Engineer: Our antibody Fv covers a helical surface of an Aip3p/Bud6 N-terminal domain-containing protein from Agaricales, where leucines and aromatic side chains lie among lysines, glutamines and glutamates.

The target is: MYAQNPRTSASSSSSSSNHSAQWGKQNSPSDVSAAVHRLLLSTKQLQESLRLWSTGQLTETEVSDVYVTVGTDFNNVIRAFAYHRIDLTDIHSIPQDLRAVLEQCLSEDPSPEALATYMPGVRQVLFKLLKGLQTREAAWKAVKGTMMS

The starting design is: VH: EVQLVESGGGLVQPGGSLRLSCAASGFTFSEYEMNWVRQAPGKGLEWVGEIRNKANNYTTHYAESVKGRFTISRDDSKNSLYLQMNSLKTEDTAVYYCARVIFYPGLDGGEFWSMDPWGQGTTVTVSS VL: DIVMTQTPLSLSVTPGQPASISCKSSQSVEFFEGIDLLNWVLQKPGQSPQRLIYEASKRASGVPDRFSGSGSGTDFTLKISRVEAEDVGVYYCMQSNFGYTFGQGTKLEIK

Analyst: All structures and outcomes here are computed, with binding judged from predicted complexes rather than measured. Numbering is sequential along each chain. Binder residues are marked heavy-chain or light-chain, and all others are the target's.

Engineer: What does the first step, heavy-chain N53->S in CDR-H2, do?

Analyst: It ranks about level with the start, which remains the running best. Asparagine only grazes target F127 and serine has no steady partner, so there seems little to lose.

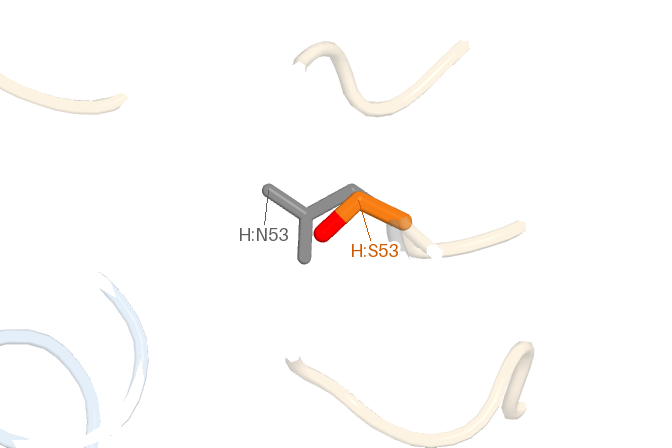
Heavy-chain N53->S, with the old binder laid onto the new pose, the old side chain gray and the new orange; target residues, otherwise blue, are too distant to draw. Here and below, any dashes link polar atoms that lie close in one sampled model; the text follows the consensus of the predictions, so the two can differ.

Engineer: And heavy-chain L107->R in CDR-H3 with light-chain E30->H in CDR-L1?

Analyst: The pair ranks far lower. The leucine lightly touches target E48 and R51, and the glutamate brushes E137 and K141. The variant has no reliable pose, so contacts cannot show which swap is responsible.

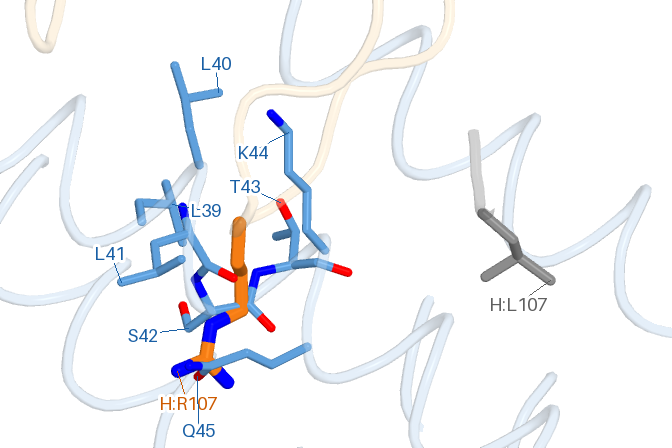
Heavy-chain L107->R, laid onto the earlier pose, with target L39 through Q45.

Engineer: What about heavy-chain W113->Y in CDR-H3 with light-chain E33->Y in CDR-L1?

Analyst: This also ranks far lower. Tryptophan rests against target K131 and Q134, while glutamate hydrogen-bonds to S33 and forms a salt bridge with K144. The tyrosines shrink one ring system and remove a charge. Either could matter, and the resulting pose is uncertain.

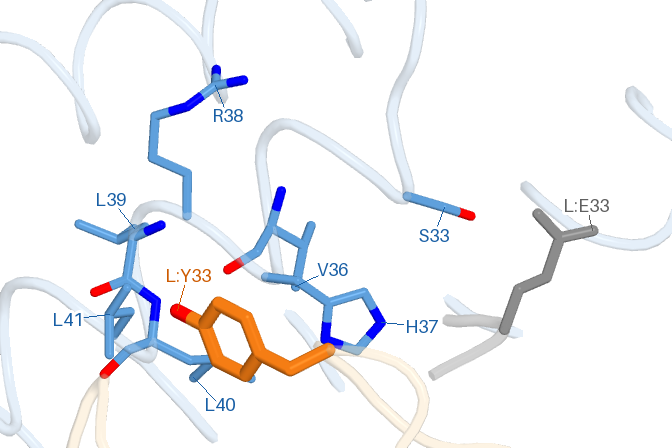
Light-chain E33->Y, laid onto the earlier pose, with target S33, V36, H37 and L40.

Engineer: How does heavy-chain R52->Y in CDR-H2 fare?

Analyst: It ranks higher and becomes the running best. Arginine lies against target K131, putting two positive charges together. Tyrosine keeps that packing with a neutral ring, which probably relieves the repulsion.

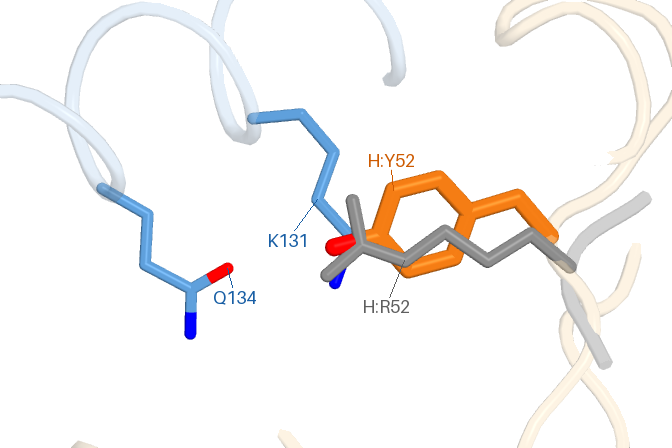
Heavy-chain R52->Y with target K131 and Q134.

Engineer: And light-chain E33->F?

Analyst: The ranking falls far lower. In the running best, glutamate bonds to target S33, pairs with K144 and touches W140. No dependable pose emerges with phenylalanine, plausibly because it supplies neither polar interaction.

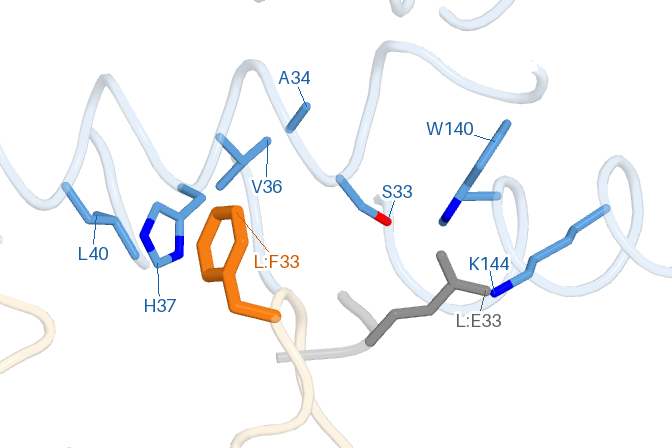
Light-chain E33->F with target S33, W140 and K144.

Engineer: What happens with heavy-chain N53->D plus light-chain F31->D in CDR-L1?

Analyst: Together they rank far lower. The asparagine only skims target F127, whereas the phenylalanine covers L40 and Q134 and bonds to H37 through its backbone. Putting a charge beside leucine may be costly, but the pose is unresolved and neither swap is isolated.

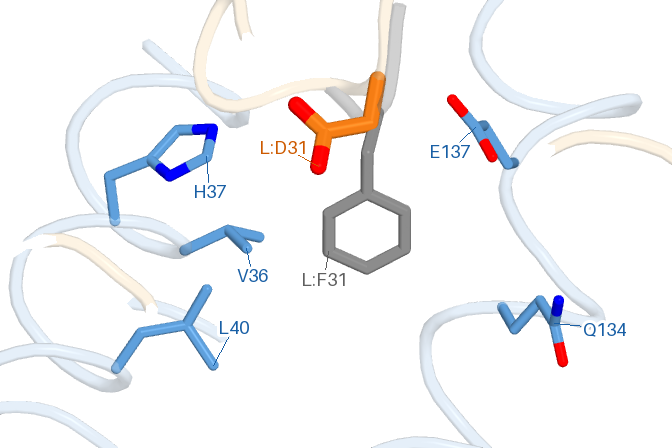
Light-chain F31->D, laid onto the earlier pose, with target H37, L40 and Q134.

Engineer: And heavy-chain P105->I with heavy-chain G110->S, both in CDR-H3?

Analyst: This step ranks higher, and both swaps carry forward. Proline touches target K44; isoleucine also reaches L126 and L130, with a backbone hydrogen bond to Q47. Serine bonds to K44 where glycine has no steady contact. Either gain may help offset two salt bridges lost from CDR-H1.

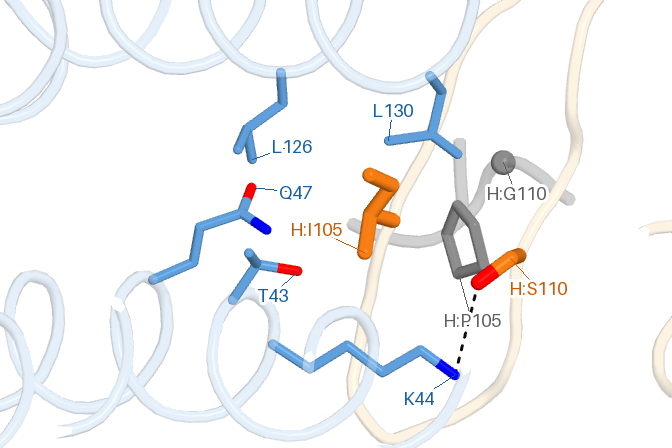
Heavy-chain P105->I and G110->S with target K44, Q47, L126 and L130.

Engineer: What about light-chain N97->Y in CDR-L3?

Analyst: That ranks far lower. Asparagine hydrogen-bonds to target E137 and, through its backbone, to Q134. Tyrosine may be too bulky for this polar spot, though there is no trustworthy pose to confirm it.

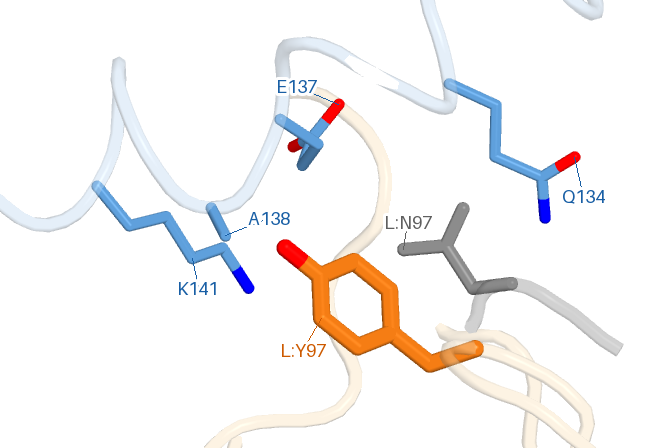
Light-chain N97->Y with target Q134, E137, A138 and K141.

Engineer: And heavy-chain L107->I?

Analyst: The ranking hardly moves, so leucine stays. It now lies against target K44 and E48, while isoleucine keeps only E48. A similar hydrophobic side chain apparently serves about as well.

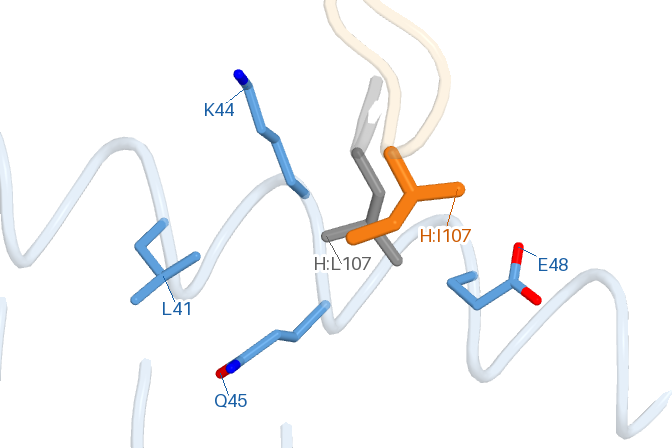
Heavy-chain L107->I with target K44 and E48.

Engineer: How does light-chain E33->V compare?

Analyst: It ranks lower. Valine holds none of glutamate's contacts with target S33, W140 and K144. The pose shifts, and light-chain F31 and F32 lose their backbone bonds to target H37, suggesting that the acid helps position the loop.

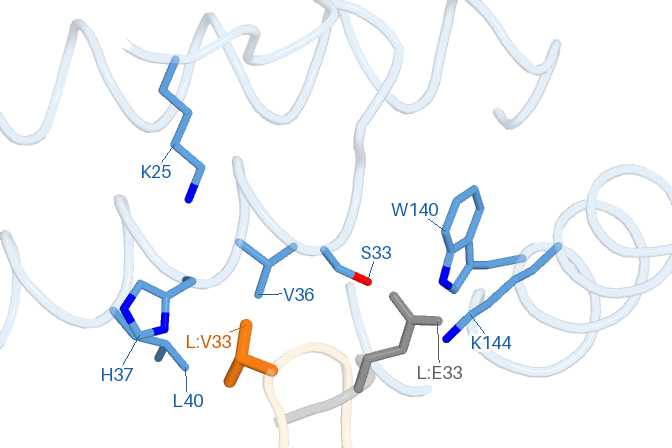
Light-chain E33->V with target S33, H37, W140 and K144.

Engineer: What of heavy-chain E33->F in CDR-H1 with heavy-chain W113->A?

Analyst: The combination ranks lower. Phenylalanine keeps glutamate's contact with target F127 and adds K131, but gives up a salt bridge to R123. Alanine loses tryptophan's whole footprint across F127, L130, K131 and Q134. That missing surface is a plausible cause, although both swaps could contribute.

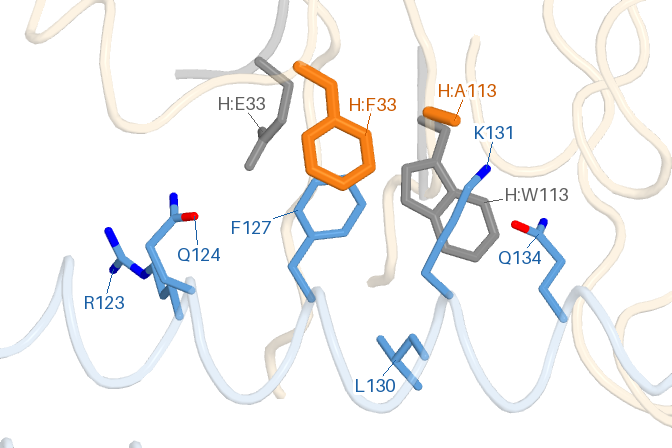
Heavy-chain W113->A and E33->F with target R123, F127, L130, K131 and Q134.

Engineer: And light-chain E33->D with light-chain F98->Y, the latter in CDR-L3?

Analyst: They rank about even with the running best, and neither is kept. Aspartate loses target S33 but retains W140 and the K144 salt bridge. Tyrosine trades packing against E137 and K141 for a hydrogen bond to K141. Preserving the charge and the ring may explain the tolerance.

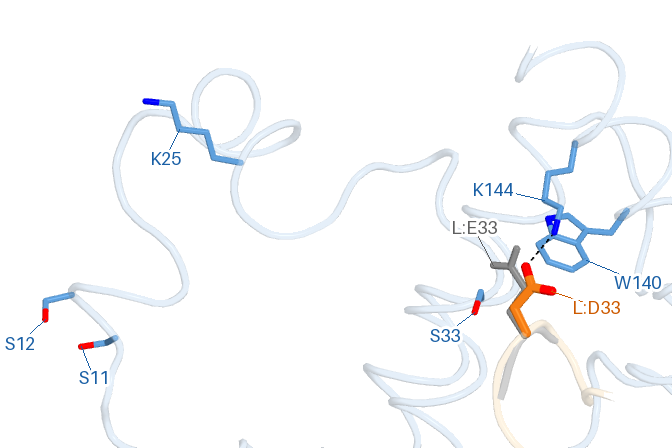
Light-chain E33->D with target S33, W140 and K144.

Engineer: What does heavy-chain E31->D in CDR-H1 do?

Analyst: The design ranks lower. Glutamate rests on target P120, with backbone bonds to R123 and Q124. Aspartate bonds to Q124 and touches F127, while heavy-chain E33 and Y52 lose that target ring. The shorter acid seems to rearrange its neighbours, though gains elsewhere blur the explanation.

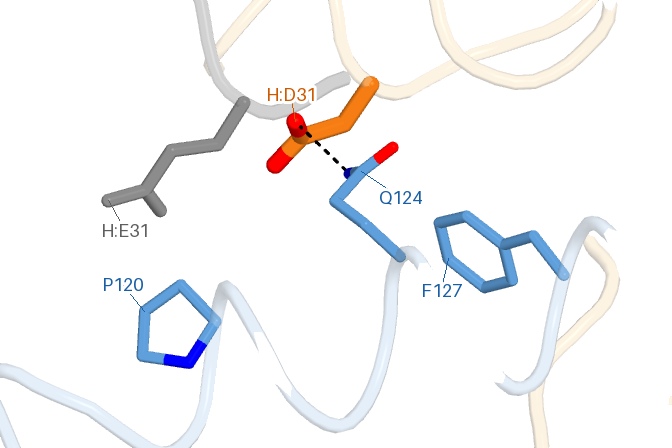
Heavy-chain E31->D with target P120, Q124 and F127.

Engineer: And heavy-chain L107->D?

Analyst: It comes out lower. Aspartate gains a salt bridge to target R51, but loses leucine's K44 contact and sits against negatively charged E48. Repulsion and lost packing probably outweigh the new pairing.

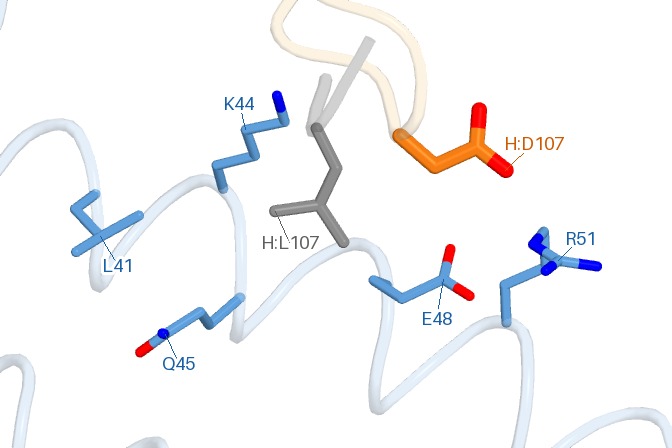
Heavy-chain L107->D with target K44, E48 and R51.

Engineer: How about heavy-chain F103->L with heavy-chain I105->Y in CDR-H3?

Analyst: The rank is essentially unchanged, so the running best stands. Leucine keeps phenylalanine's contacts with target F127 and L130 but loses R123 and L126. Tyrosine retains K44, Q47 and L130, drops L126, and both touches L40 and bonds to its backbone. Gains and losses may cancel.

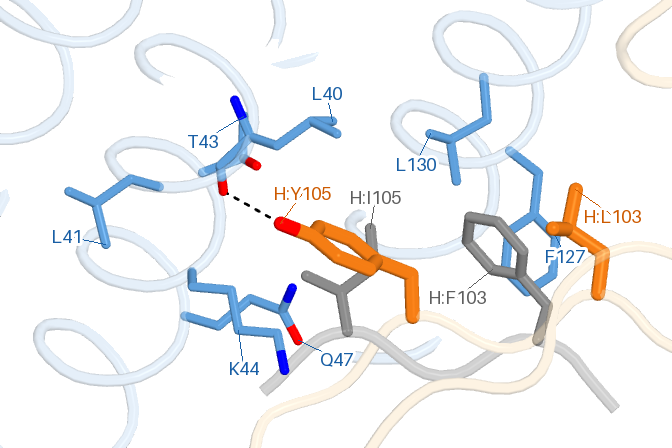
Heavy-chain I105->Y and F103->L with target L40, K44, Q47, F127 and L130.

Engineer: And light-chain N97->F?

Analyst: This one ranks far lower. The bonds to target Q134 and E137 disappear, and the binder adopts a different pose with phenylalanine against Q47. As with tyrosine, a large ring seems a poor substitute for the small amide.

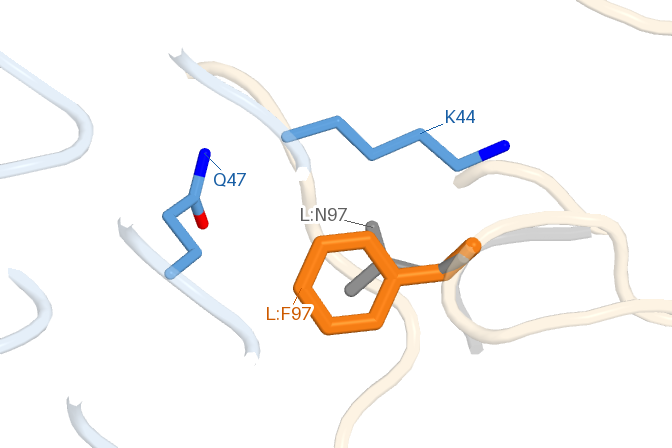
Light-chain N97->F, with the old binder laid onto the new pose, beside target K44 and Q47.

Engineer: What about heavy-chain N53->Q?

Analyst: It ranks higher and becomes the running best. Asparagine by now touches and hydrogen-bonds to target Q124; the longer glutamine loses that bond but spans Q124 and F127. Heavy-chain E33 also regains its salt bridge to target K131, and heavy-chain W113 bonds to target Q134, so the benefit may be partly indirect.

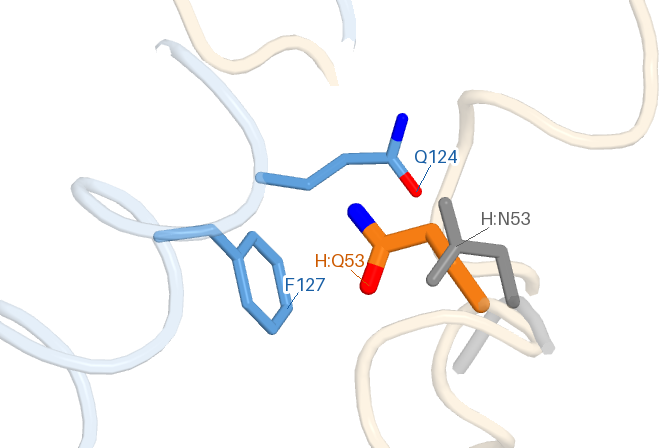
Heavy-chain N53->Q with target Q124 and F127.

Engineer: Which design is best overall?

Analyst: The one carrying heavy-chain R52->Y, N53->Q, P105->I and G110->S, with the light chain unchanged. It ranks far higher than the start, and its predicted interface is confident.

Its sequence is: VH: EVQLVESGGGLVQPGGSLRLSCAASGFTFSEYEMNWVRQAPGKGLEWVGEIYQKANNYTTHYAESVKGRFTISRDDSKNSLYLQMNSLKTEDTAVYYCARVIFYIGLDGSEFWSMDPWGQGTTVTVSS VL: DIVMTQTPLSLSVTPGQPASISCKSSQSVEFFEGIDLLNWVLQKPGQSPQRLIYEASKRASGVPDRFSGSGSGTDFTLKISRVEAEDVGVYYCMQSNFGYTFGQGTKLEIK

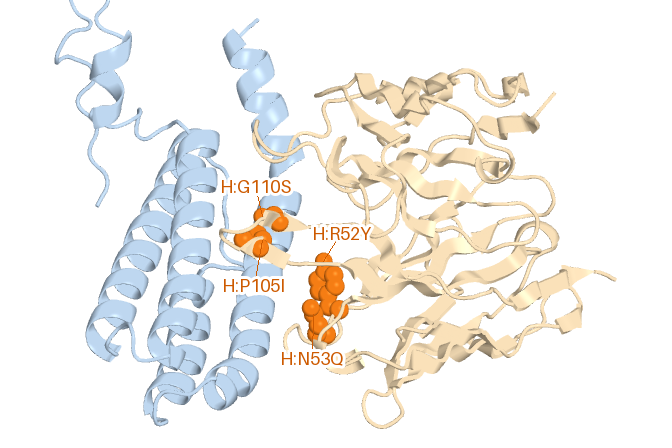
The whole final complex, with the target pale blue, the binder pale orange and side chains that differ from the start as orange spheres.

Engineer: So what does this target want from a binder?

Analyst: The predictions favor hydrophobic cover over two patches. Heavy-chain F103, I105, F112 and W113 gather around target L126, F127 and L130. Light-chain F31 and F32 cover target V36, L40, L133 and W140, while their backbones bond to H37.

Around those patches, they favor an acid at light-chain 33 for target K144 and a small amide at light-chain 97 for target Q134 and E137. On the heavy chain, they prefer a neutral ring at 52 against target K131, the reach of glutamate at 31 and glutamine at 53, and leucine or isoleucine at 107. Heavy-chain I105 and S110 are supported only as a pair.

They argue against like charges beside target K131 or E48, aromatic rings at light-chain 97, and losing the acid at light-chain 33. Replacing heavy-chain W113 or light-chain F31 also looks risky for predicted binding, though that evidence comes only from paired swaps.